The target is a probable molybdenum cofactor guanylyltransferase from Staphylococcaceae.

Target sequence: MRTIGIILTGGRSTRFGEDKSLYKIDGKPMYQHVYDLVDDSGVTDEIIISTNETLKDEFGAHQVIVDEPSLTDVGPLGGLYAVAKKYPGSRFILVSCDTPYIPSSWIKRLVEHAEAQPGKSIITLENSMLHPTIAVFDDPELVDKLATHLNSGGRSIRSFFDQIDVTFLDVIEEGFDRENFININRKSELK

Starting minibinder sequence: QEEDDDDDDKDYKEMRKMWKEIIKERREANGGKGSEKEDRRLFIILLKTFIRLLKLRRRLRRLQ

Folding the sequences together gives this model.
């Protein structure tokens, strides 16, 4: 089974004032921070930048997949769907560019749990805060389930949970520091 | 709070509101004391129950 990393970009930037995924932290774009931590985990066979048509040329030599033409602006599941269609039967690690400080060892831990529990999707839980965009998706019918959900008007990852076999992995119980899981929504939250 | 920027997730937001009310009531009943570990375990229980109820609702809608 292949393990595909998906870096979600092109999300909401309204409170940030500019495109968040391209904003540089210490000279490096936020998406690249997330790309590097996923790559450093050592558990991915490929890493794909998920983005939109507006931003598709902003990621240099990285492999980019944009949303399906009929399913643009449908949120993070649209990106997951577009990648999953290209790589059917794979395990997917979904990480938003909004969480640049998560440790590579957490990505490795998620995959370890997913390997022990075939067919289960593993969602990050941090201090009773659900992080559905720090997650592993593994479902043999994922593409068809996503198509049905999105075409019926479903959008949020949480609304999709009733169609897949999900479990939750708590960063505190696994011995991780919850401060590394902050979502960056404002420039004041950067180190 | 509200690092979750998915505005169409009303069911999740309601579940989370319920969780906050439950832990508040438990602390009031326990002299203001509680632990984060207990709060996290209650959250997981509520979340799993909520997902099971959504699955049941989906099945019932398919039956009509």
């Amino acid at each position: 089974m292949r393990t595909i990393g998906i870096i979600l970009t092109g999300g909401r930037s309204t409170r940030f004032g500019e495109d968040k995924s391209l904003y540089k932290i210490d000279g490096k774009p936020m998406y690249q921070h997330v790309y590097d931590l996923v790559d450093d985990s050592g558990v991915t066979d490929e890493i794909i930048i998920s983005t939109n048509e507006t931003l598709k040329d902003e990621f240099g030599a990285h492999q980019v997949i944009v949303d399906e033409p009929s399913l643009t602006d449908v949120g993070p599941l649209g990106g997951l769907y577009a990648v999953a269609k290209k790589y059917p039967g794979s395990r997917f690690i979904l990480v938003s560019c909004d969480t640049p400080y998560i440790p590579s060892s957490w990505i490795k831990r998620l995959v370890e749990h997913a390997e022990a529990q075939p067919g289960k999707s593993i969602i990050t839980l941090e201090n009773s805060m659900l992080h559905p965009t720090i997650a592993v998706f593994d479902d043999p019918e994922l593409v068809d389930k996503l198509a049905t959900h999105l075409n019926s008007g479903g959008r949020s990852i949480r609304s999709f949970f009733d169609q897949i076999d999900v479990t939750f992995l708590d960063v505190i119980e696994e011995g991780f520091d919850r401060e590394n899981f902050i979502n960056i929504n404002r420039k004041s939250e950067l180190k | 709070q509200e690092e979750d920027d998915d505005d169409d997730d009303k069911d999740y937001k309601e579940m989370r509101k319920m969780w906050k009310e439950i832990i508040k009531e438990r602390r009031e009943a326990n002299g203001g004391k509680g632990s984060e570990k207990e709060d996290r375990r209650l959250f997981i229980i509520l979340l799993k129950t909520f997902i099971r109820l959504l699955k049941l609702r989906r099945r019932l809608r398919r039956l009509q």

None of these binders has been made or assayed, so every structure and binding effect is a prediction.

Trial 1 makes Y12I/K37N/K48F in the starting binder, the first template. Y12, on helix 1, rests against target L130 and R158. On helix 2, K37 grazes target E173 and K48 has no steady partner. Predicted affinity is much lower, and the model cannot place the binder reliably. Losing the aromatic ring at 12 may matter, but the three mutations cannot be separated.

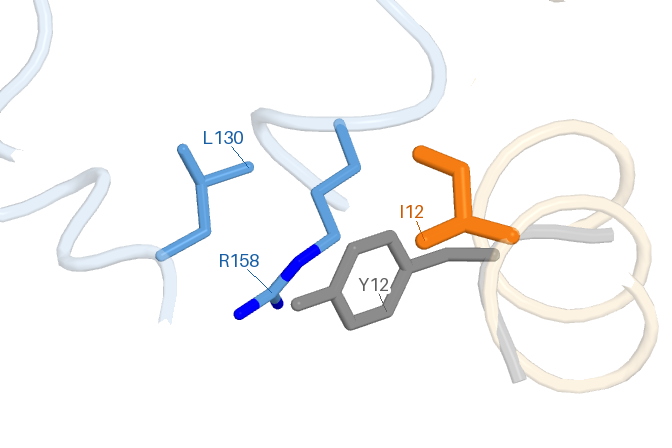
Y12I near target L130 and R158, with the variant laid onto the earlier pose (old side chain gray, new one orange, target residues blue). The close-ups each come from a single predicted structure, whose polar contacts are dashed; the discussion ignores those that don't recur across predictions.

Trial 2 is D8V/Y12W/I44P. D8 brushes target R155 and S156, Y12 lies on target L130 and R158, and I44, in helix 2, touches target L125. Predicted affinity is higher, and this becomes the template. The binder shifts: V8 meets target R158, W12 adds target F161, and P44 stays on L125. R41 gains a salt bridge to target E173, while those from E36 and R40 to target R178 and D170 disappear. The larger ring may cover more nonpolar surface, though the gain belongs to the whole set.

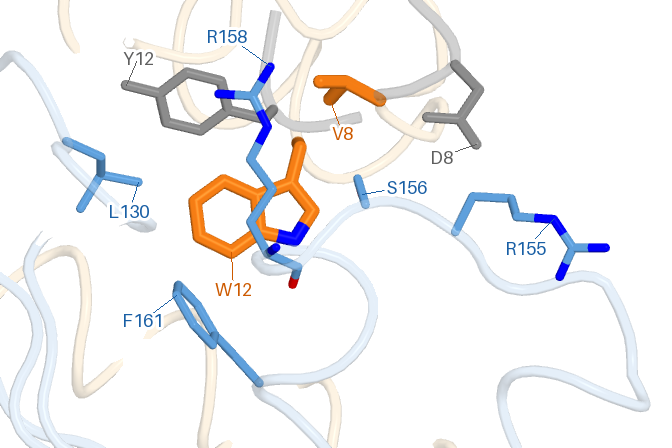
Y12W and D8V with target L130, R155, S156, R158 and F161.

Trial 3 tries D5S/L47M. D5, early in helix 1, skims target S156, and L47, in helix 2, sits on target L125 and F168. Predicted affinity is about the same, so the template stays. S5 makes only faint contacts. M47 also reaches target L130, but K48 leaves target F168 and K55 loses a backbone hydrogen bond, so gains and losses may cancel.

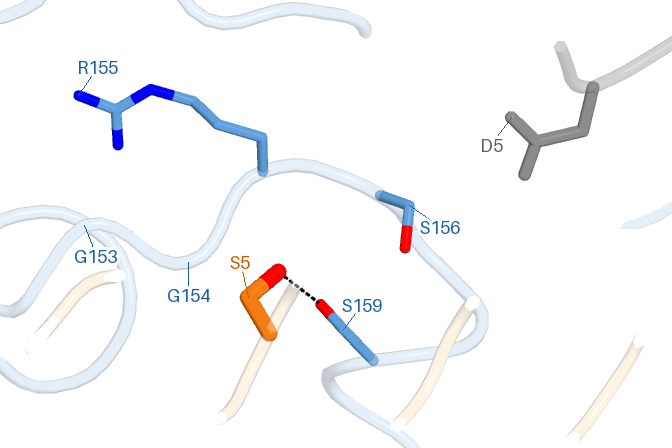
D5S beside target G153 to S156 and S159, with the old binder laid onto the new pose.

Trial 4 changes helix 2 with R40V/R41H/K55Y. Both arginines form salt bridges with target E173, and R40 also lies along target N127 and I172. K55 touches target D162 and hydrogen-bonds to the backbone of target I164. The variant has much lower predicted affinity and no dependable pose. Removing three positive charges that face acidic residues is a plausible cause.

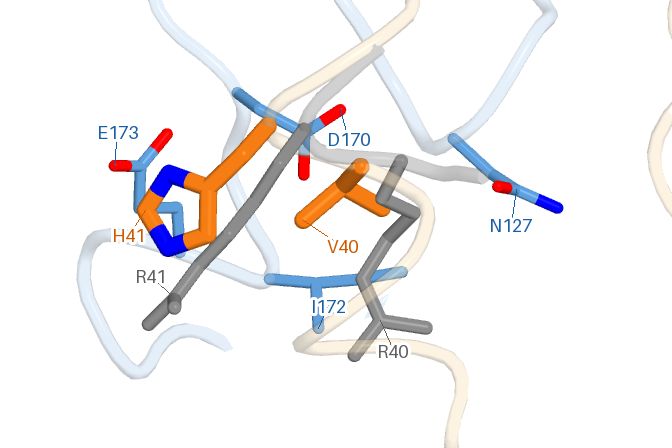
R40V and R41H with target N127, D170, I172 and E173.

Trial 5 combines Q1R/E3D/F43H/K48R. In the N-terminal loop, Q1 has no stable contact and E3 grazes target P132. In helix 2, F43 covers target L125 and S128, while K48 touches target F168 and hydrogen-bonds to target T167. Predicted affinity comes out lower. R1 and D3 find no partners. H43 trades L125 for a hydrogen bond to the target's N127 backbone, and R48 keeps only F168. The more polar histidine may serve this partly hydrophobic patch less well.

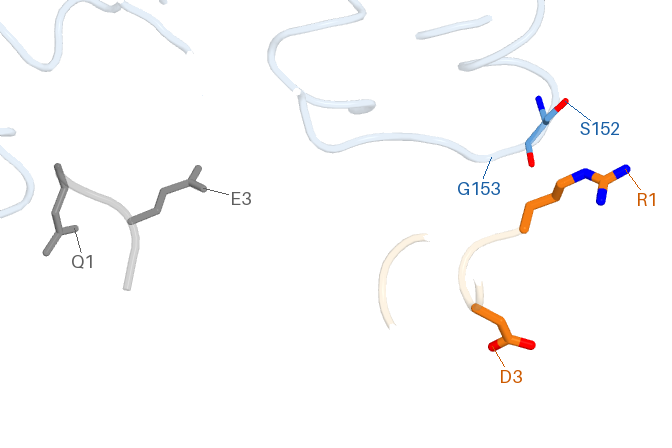
Q1R and E3D near target S152 and G153, with the old binder laid onto the new pose.

Trial 6 introduces E2L/F43Y/L47I/K48Y. E2 touches target N183, F43 and L47 share target L125, and L47 and K48 share target F168, with K48 also bonded to target T167. The result is lower predicted affinity. The pose moves, putting L2 on target S152 and extending I47 to target L130. Y43 and P44 leave L125, Y48 loses T167, and R41 loses its salt bridge. As in trial 5, weaker coverage of L125 may contribute.

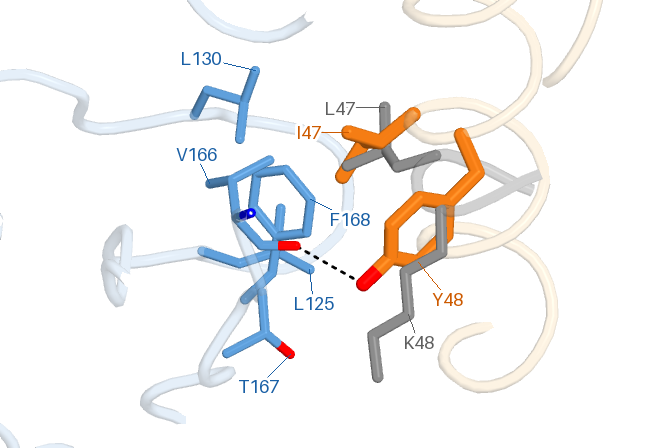
L47I and K48Y with target L125, L130, V166, T167 and F168.

Trial 7 is E2N/W12V/R40Y/K55Y. On the target, E2 touches N183, W12 spans L130, R158 and F161, R40 pairs with E173, and K55 meets D162 and I164. Predicted affinity is far lower, with no trustworthy placement. This echoes both trial 1, with a small branched residue at 12, and trial 4, with charges removed at 40 and 55. Either could be responsible.

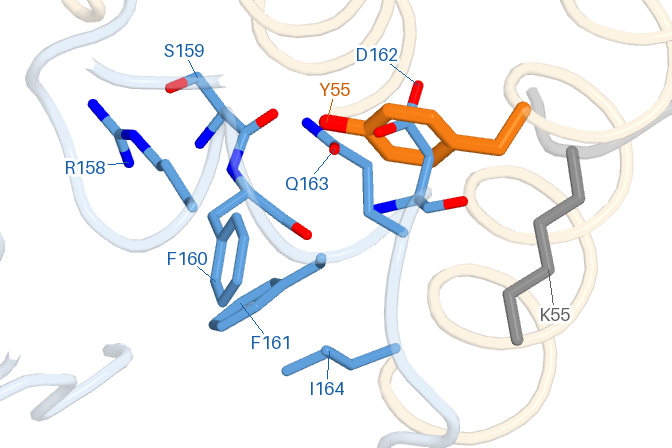
K55Y beside target R158 to I164, with the variant laid onto the earlier pose.

Trial 8 changes helix 1 with D9E/R16F. D9 has no lasting contact in this template. R16 hydrogen-bonds to the target's S128 backbone but lies near the like charge of target R158. The pair gives higher predicted affinity and is carried forward. E9 forms a salt bridge with R158 and a hydrogen bond to target S156, while F16 only brushes the surface around target L130. Glutamate's longer reach and relief of repulsion could both help.

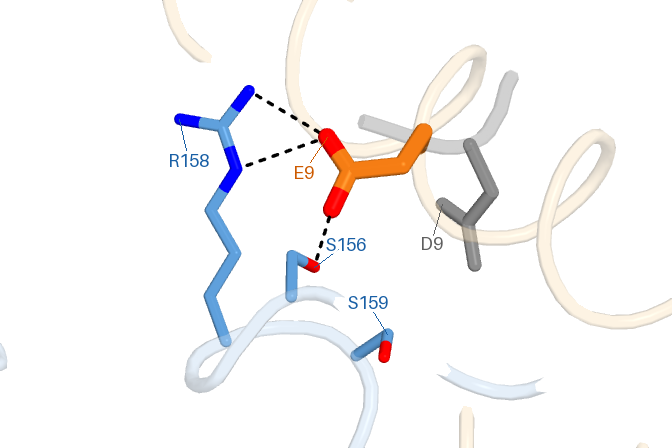
D9E with target S156, R158 and S159.

Trial 9 makes K13D/K55R. K13, in helix 1, lightly touches target R158, and K55 lies on target D162 while bonding to the target's I164 backbone. Predicted affinity is essentially unchanged, and neither mutation is adopted here. D13 forms a salt bridge with R158, and R55 adds a hydrogen bond to the D162 backbone. These favorable-looking contacts do not explain the flat result.

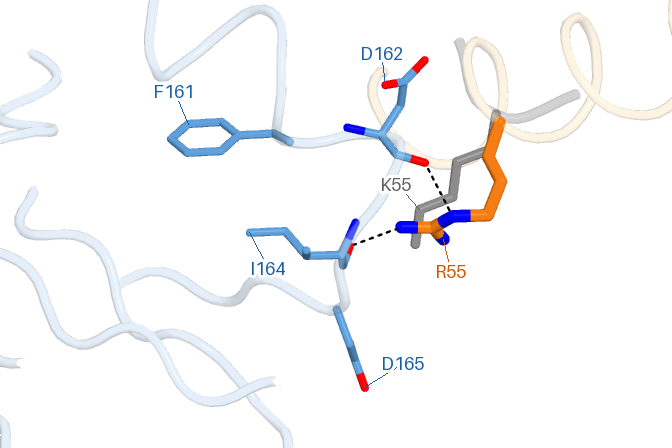
K55R with target F161, D162, I164 and D165.

Trial 10 uses D5E/K13D/G34A/K55R. D5 touches target G154 and hydrogen-bonds to target S159, and G34, in helix 2, has no steady contact. K13 and K55 start as in trial 9. Predicted affinity is higher, and all four mutations enter the template. D13 and R55 repeat their trial 9 contacts, while E5 keeps S159 and adds hydrogen bonds to the target backbone at R155 and S156. The comparison with trial 9 points to D5E, G34A or both: glutamate reaches further into the target loop, and alanine may steady the helix.

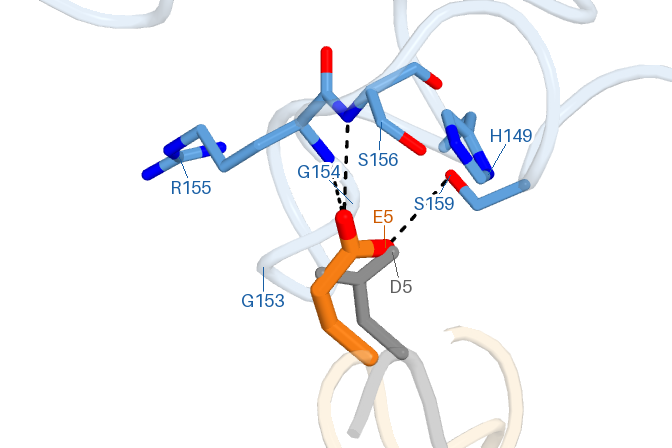
D5E with target H149, G153 to S156 and S159.

Trial 11 alters helix 2 with I51V/R58M. I51 nestles against target F161, D162 and F168. R58 forms a salt bridge with D162 and touches target Q163. Here predicted affinity is lower. V51 keeps its neighbors and adds target V166, but M58 only grazes D162. The missing salt bridge is a likely cost, although the smaller valine may also fit more loosely.

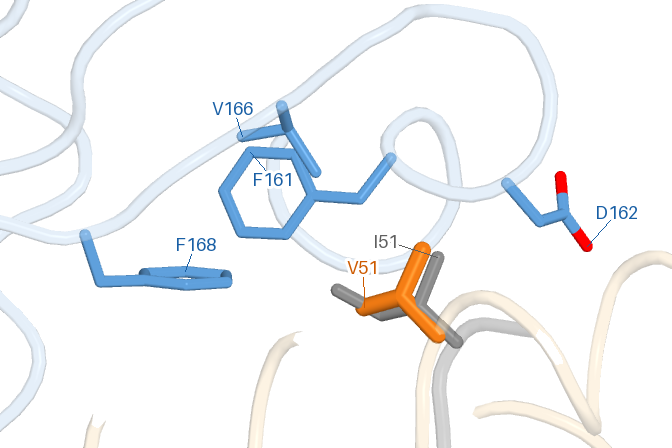
I51V with target F161, D162, V166 and F168.

Trial 12 is E5Q/D13G/F16W/L54I. E5 hydrogen-bonds to target R155, S156 and S159, D13 pairs with target R158, F16 now rests on target L130, and L54, in helix 2, lies on target D162. Predicted affinity ends up much lower. W16 and I54 keep their partners, but Q5 slides toward target S152 without its hydrogen bonds, and G13 cannot form a salt bridge. Losing two acids beside a basic patch probably hurts, and glycine may loosen helix 1.

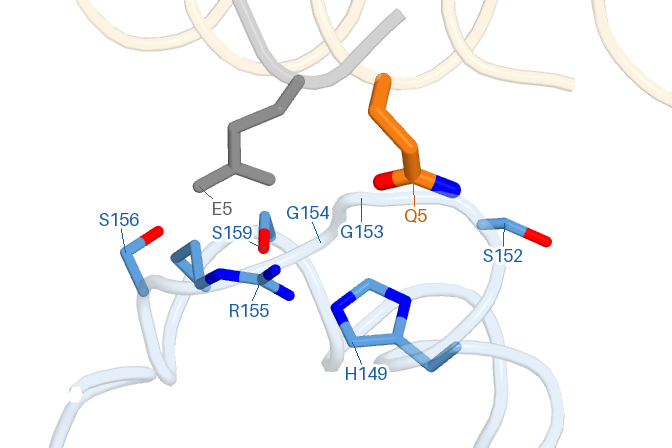
E5Q with target H149, S152 to S156 and S159.

Trial 13 tries D4P/D7Q/K48Q. D4 and D7, near the start of helix 1, have no steady partners, while K48 touches target F168 and bonds to target T167. There is no clear change in predicted affinity, and the template is kept. P4 and Q7 stay free, and Q48 bonds to the target's V166 backbone instead, suggesting that lysine is replaceable here. E5 also loses its backbone hydrogen bonds, so those may not be essential.

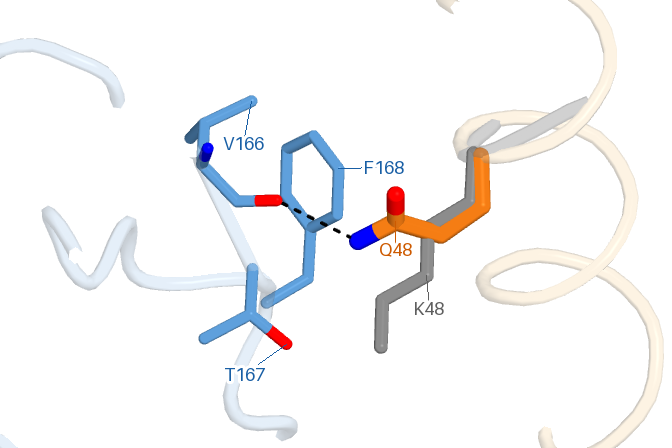
K48Q with target V166, T167 and F168.

Trial 14 combines V8I/E9D/R58H. V8 touches target S159, E9 engages target S156 and R158, and R58 pairs with target D162. Predicted affinity is lower than the template's. I8 and D9 keep their partners, whereas H58 has no stable contact and E5 leaves target R155. As in trial 11, the lost D162 salt bridge is a reasonable suspect.

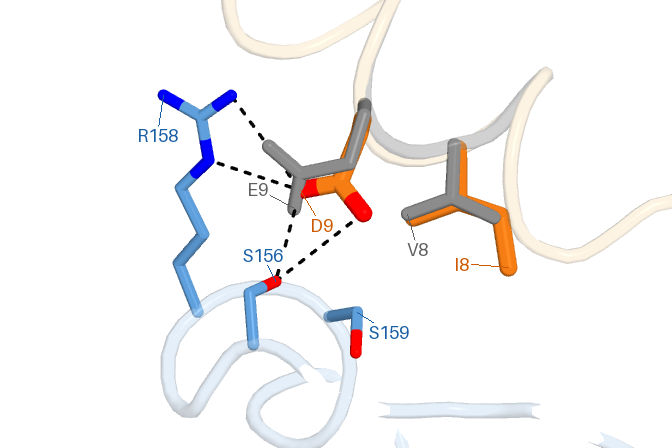
E9D and V8I with target S156, R158 and S159.

Trial 15 makes E5M/D13E/L54H. E5 hydrogen-bonds to target R155, S156 and S159, D13 pairs with target R158, and L54 leans on target D162. These mutations yield lower predicted affinity. M5 lies on target H149, G153 and G154 without hydrogen bonds, while E13 and H54 barely reach their partners. Position 13 keeps its charge yet loses the salt bridge, so geometry may matter too.

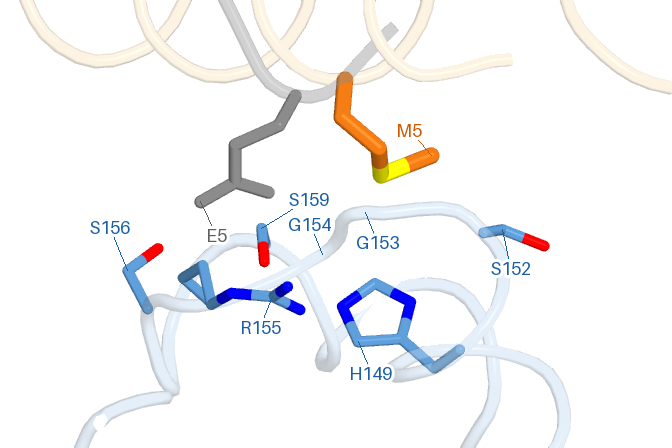
E5M with target H149, S152 to S156 and S159.

Trial 16 is E5N/E9Y/R58K. E5 and E9 both hydrogen-bond to target S156, and E9 and R58 form salt bridges with target R158 and D162, respectively. Much lower predicted affinity follows. N5 and Y9 hold no steady contacts, and K58 only skims D162 and target Q163. W12 also loses a hydrogen bond to the R158 backbone. Weakening both charged anchors at once could explain the size of the drop.

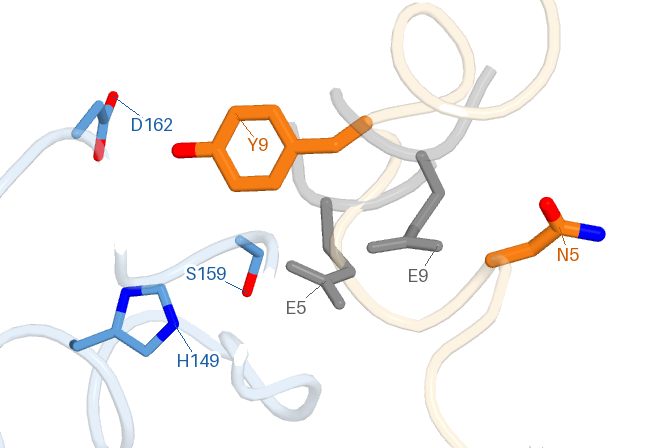
E5N and E9Y near target H149, S159 and D162, with the old binder laid onto the new pose.

Trial 17 introduces V8T/E9D/D13K. V8 rests on target S159, and E9 and D13 both pair with target R158. Predicted affinity is lower. T8 and D9 preserve the main contacts, but K13 brings a positive charge near R158 in place of a salt bridge. The charge reversal may be the cost, though E9D is shared with trial 14 and E5 again leaves target R155.

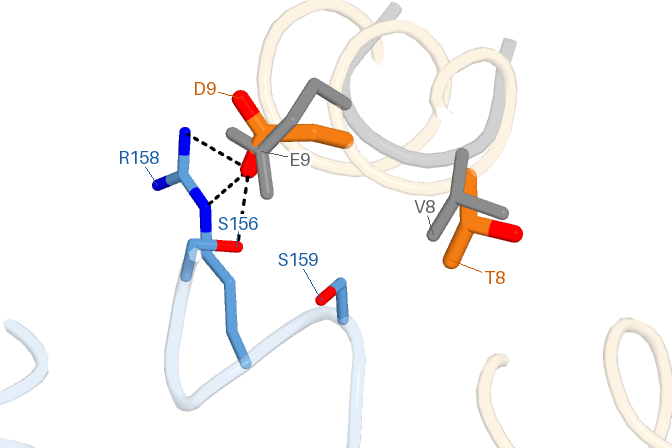
E9D and V8T with target S156, R158 and S159.

The best design is the trial 10 template, carrying D5E/D8V/D9E/Y12W/K13D/R16F/G34A/I44P/K55R. Its modelled interface is confident, and its predicted affinity is much higher than the starting binder's.

Final sequence: QEEDEDDVEKDWDEMFKMWKEIIKERREANGGKASEKEDRRLFPILLKTFIRLLRLRRRLRRLQ

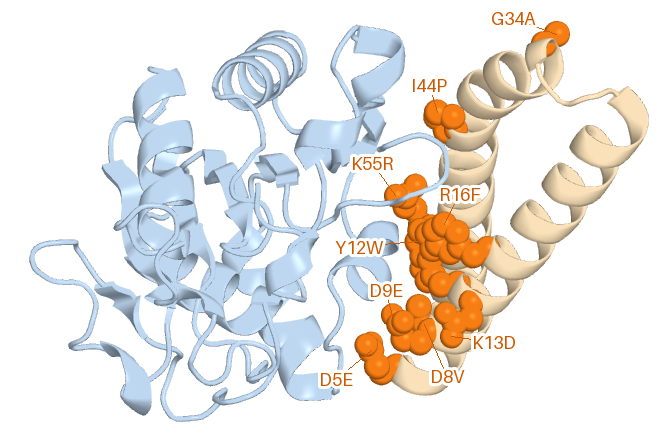
The final complex, with the target pale blue, the binder pale orange and side chains that differ from the start as orange spheres.

The predictions favor an acidic helix 1 facing the target's R155 to S159 stretch, with glutamates at 5 and 9 and aspartate at 13. Beside them, they favor tryptophan at 12 against target R158 and F161, and phenylalanine at 16 over target L130. On helix 2, they favor nonpolar residues such as F43, P44, L47 and I51 across target L125, F161 and F168. Positive charges flank this patch: R40 and R41 at target E173, and R55 and R58 at target D162, with lysine also acceptable at 55. Positions 4, 7 and 48 tolerate some change.

Because every trial changes several residues, these preferences are inferences. The modelled results argue against small branched residues at 12, neutral replacements for E5 and E9, positive charge near target R158, more polar rings at 43, replacing R58, and stripping the charges from 40, 41 and 55.